A patch of protein surface that mixes greasy side chains with charges and exposed backbone poses a chemical problem: a binder must cover the nonpolar parts without stranding the polar ones. Here the patch spans helices and loops of a TNase-like domain-containing protein from Synechococcales, and the binder is a 78-residue helical minibinder.

Target: MPDRLLSTLLLALCLGVTGPGRAAPAFRATVISVGDGDSLRVRRGDQRITIRLACIDAPERSQSPWGEWAWQALRRRLPIGLPLTVAPRSRDRYGRTVAEVISGSSIGLAQVEAGLAFVDHRHLGACDVRSYLDAEARARRRRLGVWTLPQGVTRPWDYRREQRLGRSHGRQFRSD

Starting binder: NPETEADLREIERLQREFNRIFPVFQANMRELKRMLKAGISPDSEEVKRTRRAIPFVINVLLEITLEKLRLWQAIDRR

A model of the two together, with the target as the first chain:
């Protein structure tokens, strides 16, 4: 017992680093831009940081109209220059910051409450599970956003998979 | 509670309006896809006209969605 406890403490202290699984401290930032319904860029001092909203997955911009709704709603909540708090939860495999964003309340949770994003069950353990699931259940019962139509709302993770596997035939036009 | 009943009636009205408008959006999206698949130029007036209508309809549908949310949140606070 003492050897295992001592070794673990000494390793963490000796390295002087944040160990795996330790959340980075929350920080203040300002909005630079909103990329889609679950991503934004922020400024922290002289750094520009791309944020992926934790625990949610919004329709892709090309998933019309739901992707456009999610993006427009997020832009309205996060005008350029707005001060906000970033609470990092993890990094994704591309090294991007996955975080909850707070401006009065959780912005990701607000997207789910409005039916403009799904809960991402694969990564939900980083967030208040009950709050996110309850918000999604309310949005669904209230037929908001993606829940207005019981058919035809492909989950964003399925949509991305379909795009990778078989979108070559009948070229889709994207408008900017 | 009369305020809650009024809010529920307004939610139902907003849902009916959504259901009336959403097929118009779907029709515009289908027509746009048809024209582009048929090789009609994105710069043609008929493609541009269809494309211009889509953002307006999307915004109307979003406003309905957000107003329904506001009404539900008002009901929740009671």
């Amino acid at each position: 017992m003492p050897d295992r406890l001592l070794s673990t403490l000494l390793l963490a202290l000796c390295l002087g680093v944040t160990g795996p699984g330790r959340a980075a401290p929350a920080f203040r930032a300002t909005v630079i831009s909103v990329g889609d319904g679950d991503s934004l860029r922020v400024r922290r001092g002289d750094q520009r940081i791309t944020i992926r909203l934790a625990c949610i997955d919004a329709p892709e911009r090309s998933q019309s109209p739901w992707g456009e709704w999610a993006w427009q709603a997020l832009r309205r909540r996060l005008p350029i220059g707005l001060p906000l708090t970033v609470a990092p939860r993890s990094r994704d495999r591309y090294g991007r910051t996955v975080a909850e964003v707070i401006s009065g309340s959780s912005i990701g949770l607000a997207q789910v409450e409005a039916g403009l994003a799904f809960v991402d069950h694969r990564h939900l353990g980083a967030c208040d599970v009950r709050s996110y699931l309850d918000a999604e259940a309310r949005a669904r019962r209230r037929r908001l956003g993606v829940w207005t139509l019981p058919q035809g709302v492909t989950r964003p993770w399925d949509y991305r998979r379909e795009q990778r596997l078989g979108r070559s035939h009948g070229r889709q036009f994207r408008s900017d | 509670n009369p305020e809650t009943e009024a809010d529920l009636r307004e939610i139902e009205r907003l849902q009916r309006e959504f259901n009336r408008i959403f097929p118009v959006f779907q029709a515009n999206m289908r027509e746009l896809k048809r024209m582009l698949k048929a090789g009609i130029s994105p710069d043609s007036e008929e493609v541009k006209r269809t494309r211009r209508a889509i953002p307006f309809v999307i915004n109307v549908l979003l406003e309905i969605t957000l107003e329904k949310l506001r009404l539900w949140q008002a009901i929740d606070r009671r």

All structures and binding effects here are computed predictions, however plausible, and none is measured. Replacements are always in the binder and are made on the running best, initially the starting sequence.

## Design 1

Following F25S and L62A, how does binding compare with the running best?

Prediction: It is weaker. On the first helix, F25 lies against target S64 and P65, whereas serine only grazes P65. On the second, alanine keeps L62's contact with target W69 but loses Q72. Smaller side chains probably cover too little surface. Neither is kept.

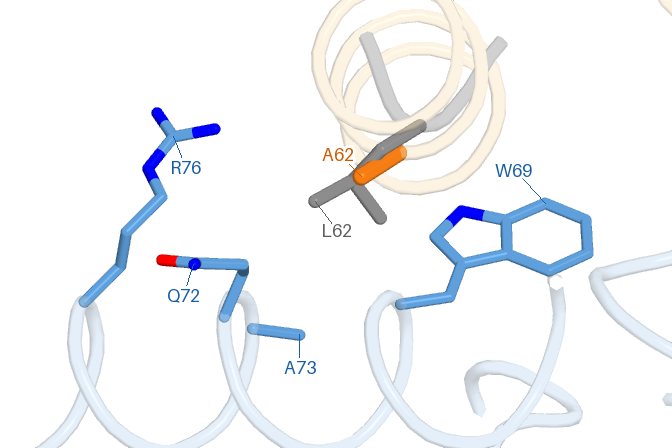
L62A beside target W69, Q72, A73 and R76, with the old side chain gray, the new one orange and the target's residues blue. Throughout, dashed lines are the polar contacts of just the one model drawn; the text counts only contacts that most of the models share.

## Design 2

What is the expected binding outcome of N19D?

Prediction: Likely improved. N19, on the first helix, has no lasting target contact. Aspartate adds a negative charge at similar size and forms a salt bridge with target R143, a plausible source of the gain. D19 is carried forward.

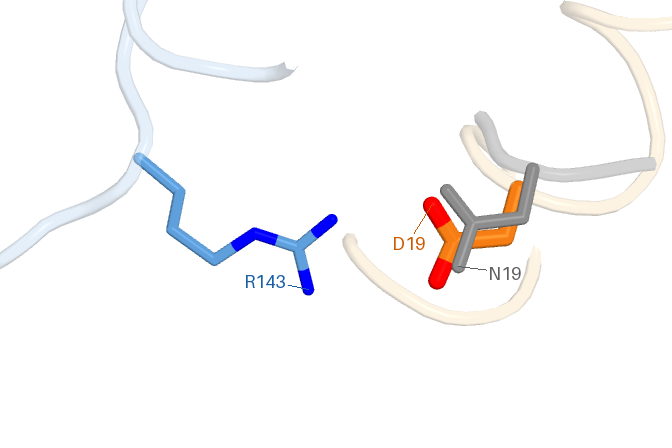
N19D with target R143.

## Design 3

How would you describe the impact of F25H and L62F on binding?

Prediction: Positive, most likely. Histidine preserves the ring contact with target P65 and adds a hydrogen bond to S64. F62 extends leucine's reach from target W69 to Q72, A73 and R76. Binder T65 also gains a hydrogen bond to target G145's backbone. The replacements cannot be credited separately, and both are kept.

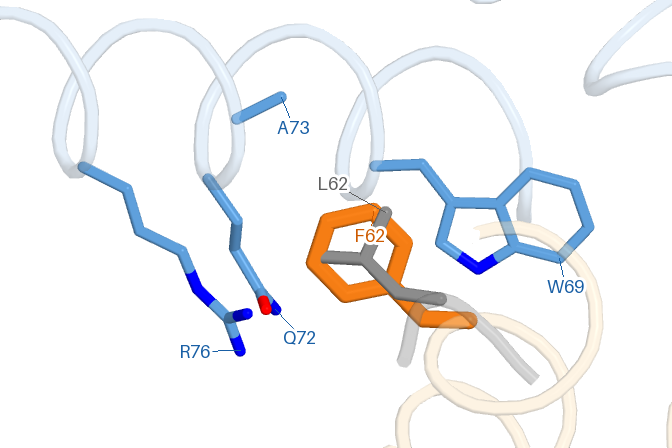
L62F with target W69, Q72, A73 and R76.

## Design 4

With F62V and K68Y, how does the binder compare with the running best?

Prediction: It binds far worse. F62's broad contact disappears, as does the hydrogen bond from K68, also on the second helix, to target R143's backbone. The binder sits differently, with V62 against target L5 and Y68 against M1. Both are discarded.

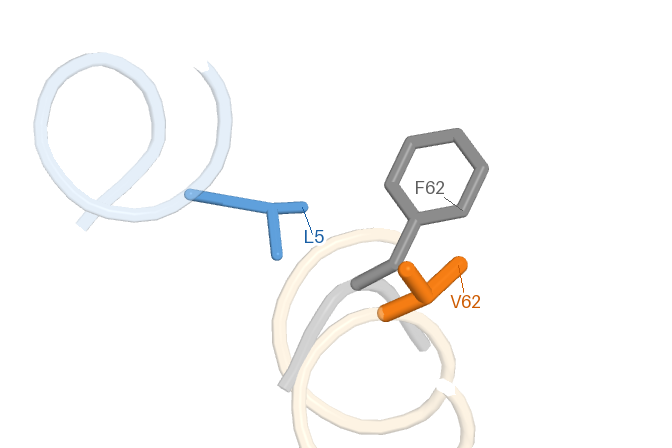
F62V with target L5, the old binder laid onto the new pose.

## Design 5

What binding outcome is expected from L36V and K68L?

Prediction: Likely impaired. First-helix position 36 has no stable contact with either side chain. Leucine at 68 lacks the amine that bonds to target R143's backbone and only brushes L144, where lysine rests firmly. That is the likelier cause, though not isolated. Neither is kept.

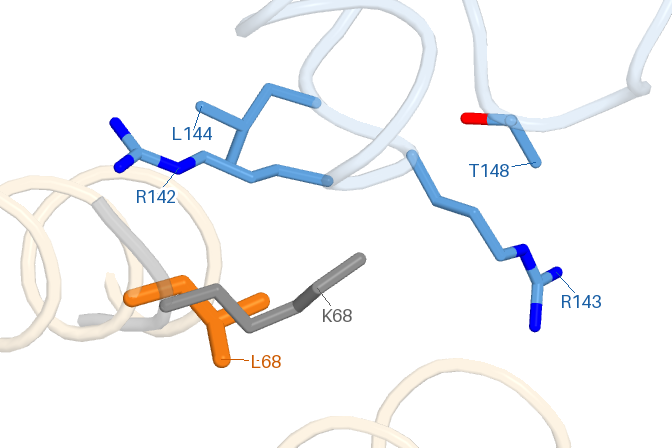
K68L with target R142, R143, L144 and T148.

## Design 6

What impact do F18Y and E63Y have on binding?

Prediction: Negative, most likely. Y18, on the first helix, touches target W69 and T148 just as phenylalanine does. Y63, on the second, gives up glutamate's salt bridge with target R76, and binder H25 loses its hydrogen bond. Either replacement could be responsible, and both are dropped.

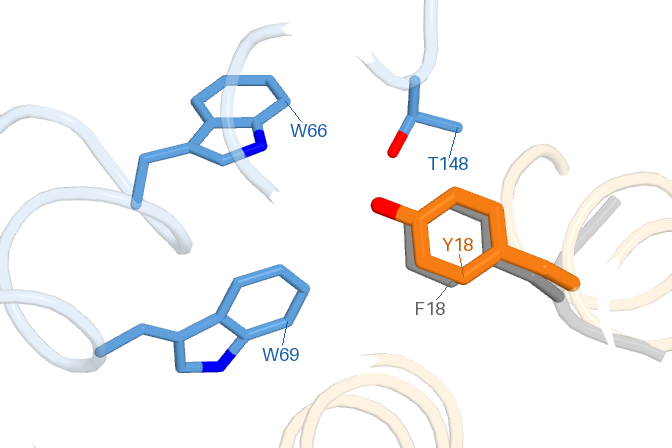
F18Y with target W66, W69 and T148.

## Design 7

Following K37A and D43E, how does binding compare with the running best?

Prediction: It is comparable. Neither first-helix position 37 nor loop position 43 holds onto the target, before or after, which probably explains the tolerance. The running best stands.

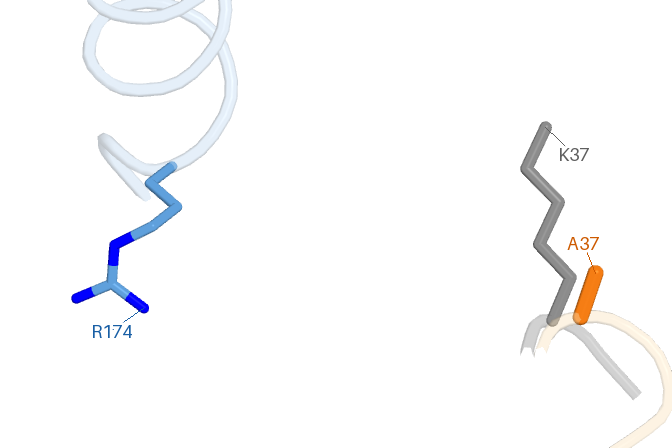
K37A with target R174.

## Design 8

What is the expected binding outcome of F22Y?

Prediction: Likely comparable. Either ring nestles from the first helix against target P65, W66 and L149, and the added hydroxyl finds no target partner. F22 stays.

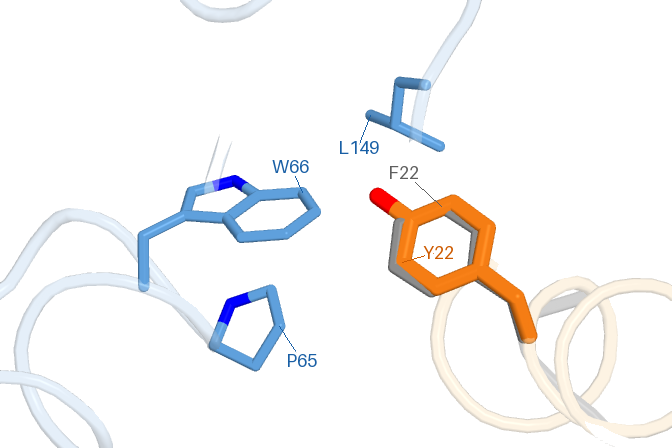
F22Y with target P65, W66 and L149.

## Design 9

How would you describe the impact of F18M and L61I on binding?

Prediction: Negligible, most likely. M18 keeps target T148 but releases W69, while second-helix position 61 trades target W69 for W66. The binder shifts, and new contacts, including binder F22 against target T148, may offset the losses. Neither is adopted.

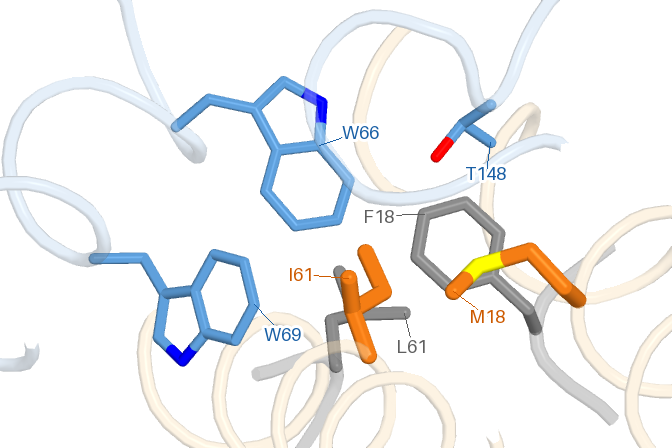
F18M and L61I with target W66, W69 and T148.

## Design 10

After I58T and T65P, how does the binder compare with the running best?

Prediction: It binds far worse. I58 rests on target P65 and E68 and has a backbone hydrogen bond with W69; threonine holds none of these. Proline at binder position 65 still meets target W69 but loses the bond to G145, and may distort the second helix. Both are discarded.

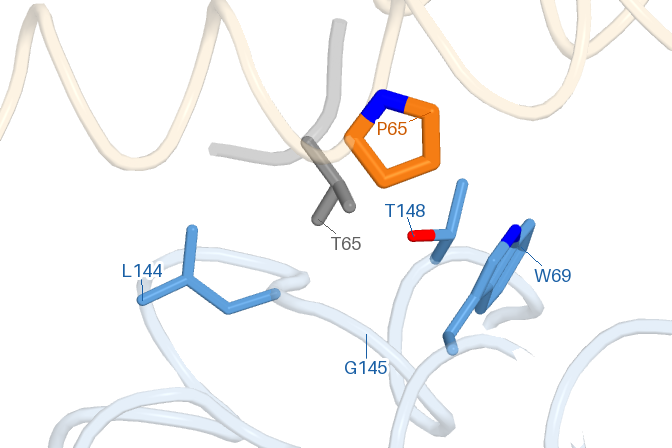
T65P with target W69, L144, G145 and T148.

## Design 11

What binding outcome is expected from F62M?

Prediction: Likely much impaired. Methionine still reaches target W69, Q72 and R76, but A73 slips away, as does binder T65's bond to target G145. These losses hardly explain so large a drop; a flat, rigid ring may fit better than a flexible chain. F62 stays.

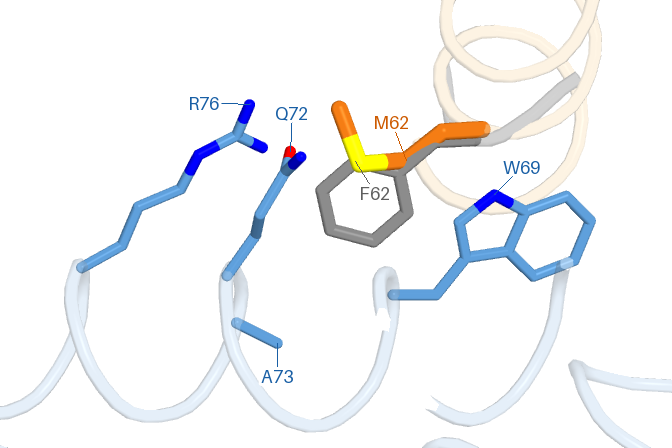
F62M with target W69, Q72, A73 and R76.

## Design 12

What impact do P55A and T65Y have on binding?

Prediction: Positive, most likely. Second-helix position 55 makes no lasting contact either way, though alanine may steady the helix. Y65 keeps target W69, spreads across L116, L144 and G145, and hydrogen-bonds to the backbone of A114 instead of G145. This wider coverage plausibly outweighs losing binder E63's salt bridge, but tyrosine is not tested alone. Both are carried forward.

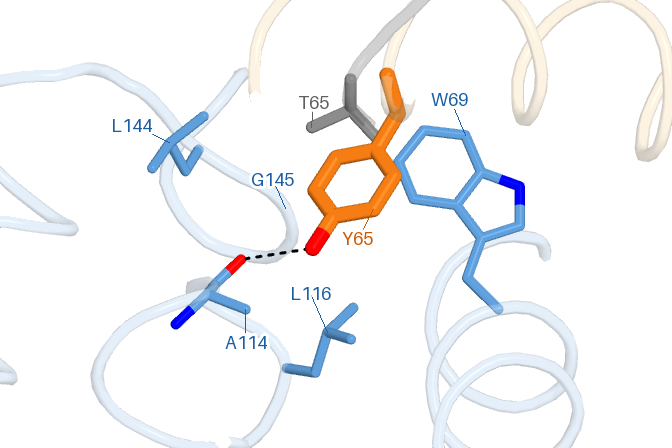
T65Y with target W69, A114, L116, L144 and G145.

## Design 13

Following F62P, how does binding compare with the running best?

Prediction: It is far weaker. Proline retains target W69 but loses Q72, and binder F22 and H25 both come away from target P65. Lacking a backbone NH, proline may disturb the helix as well as removing the aromatic surface. F62 stays.

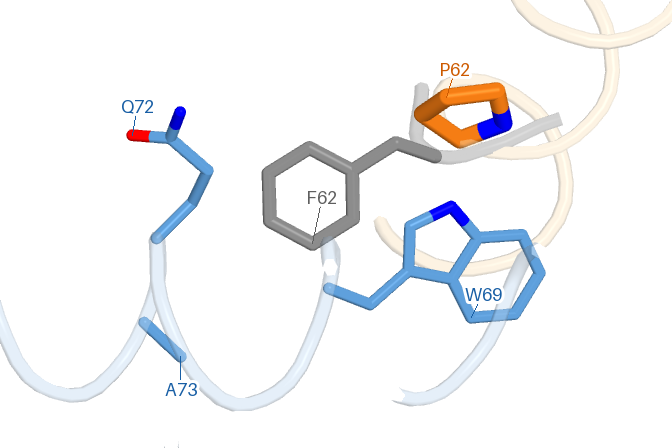
F62P with target W69, Q72 and A73.

## Design 14

What is the expected binding outcome of F18W?

Prediction: Likely impaired. Tryptophan keeps target W69 and T148, adding contact with W66 and a hydrogen bond to T148. Yet binder F22 and H25 lose target P65, and H25 its bond to S64, suggesting that the larger ring displaces its neighbours. F18 stays.

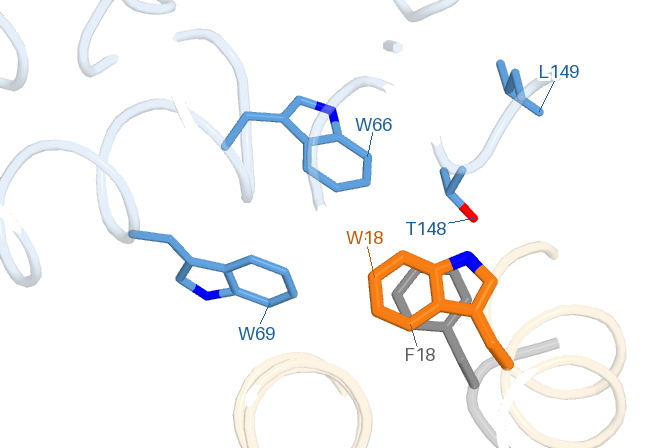
F18W with target W66, W69, T148 and L149.

## Design 15

How would you describe the impact of L66Y and D76P on binding?

Prediction: Negative, most likely. On the second helix, L66 only skims target R76, and tyrosine only skims A73 and R76. Proline removes D76's salt bridge with target R142, probably the costlier change. Neither is kept.

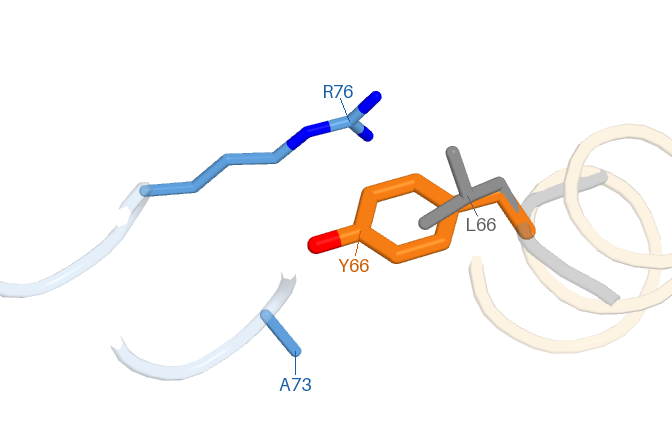
L66Y with target A73 and R76.

## What the target wants

Design 12 is the overall best, carrying N19D, F25H, P55A, L62F and T65Y, and is predicted to bind far better than the start.

Final binder: NPETEADLREIERLQREFDRIFPVHQANMRELKRMLKAGISPDSEEVKRTRRAIAFVINVLFEIYLEKLRLWQAIDRR

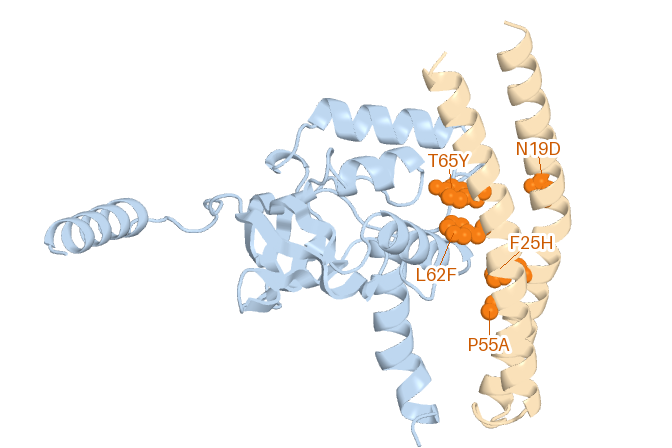
The final complex, target pale blue and binder pale orange, with side chains that differ from the start as orange spheres.

The predictions favor nonpolar and aromatic cover around target W69 and P65, supplied by binder F18, F22, I58, L61, F62 and Y65. Phenylalanine is the preferred residue among those tried at 62, position 22 accepts either phenylalanine or tyrosine, and the tyrosine at 65 combines a broad ring with a hydrogen bond.

Around this core they favor matched polar groups: binder H25 for target S64, K68 for target R143's backbone, and D76 for target R142. Aspartate is also favored at 19, although its salt bridge comes and goes and is absent from the final model.

They disfavor tryptophan at 18, loss of the ring at 62, and designs that remove those polar partners or put proline at contact positions in the second helix. Extra contacts at one position are no predicted advantage if they cost neighbouring residues theirs.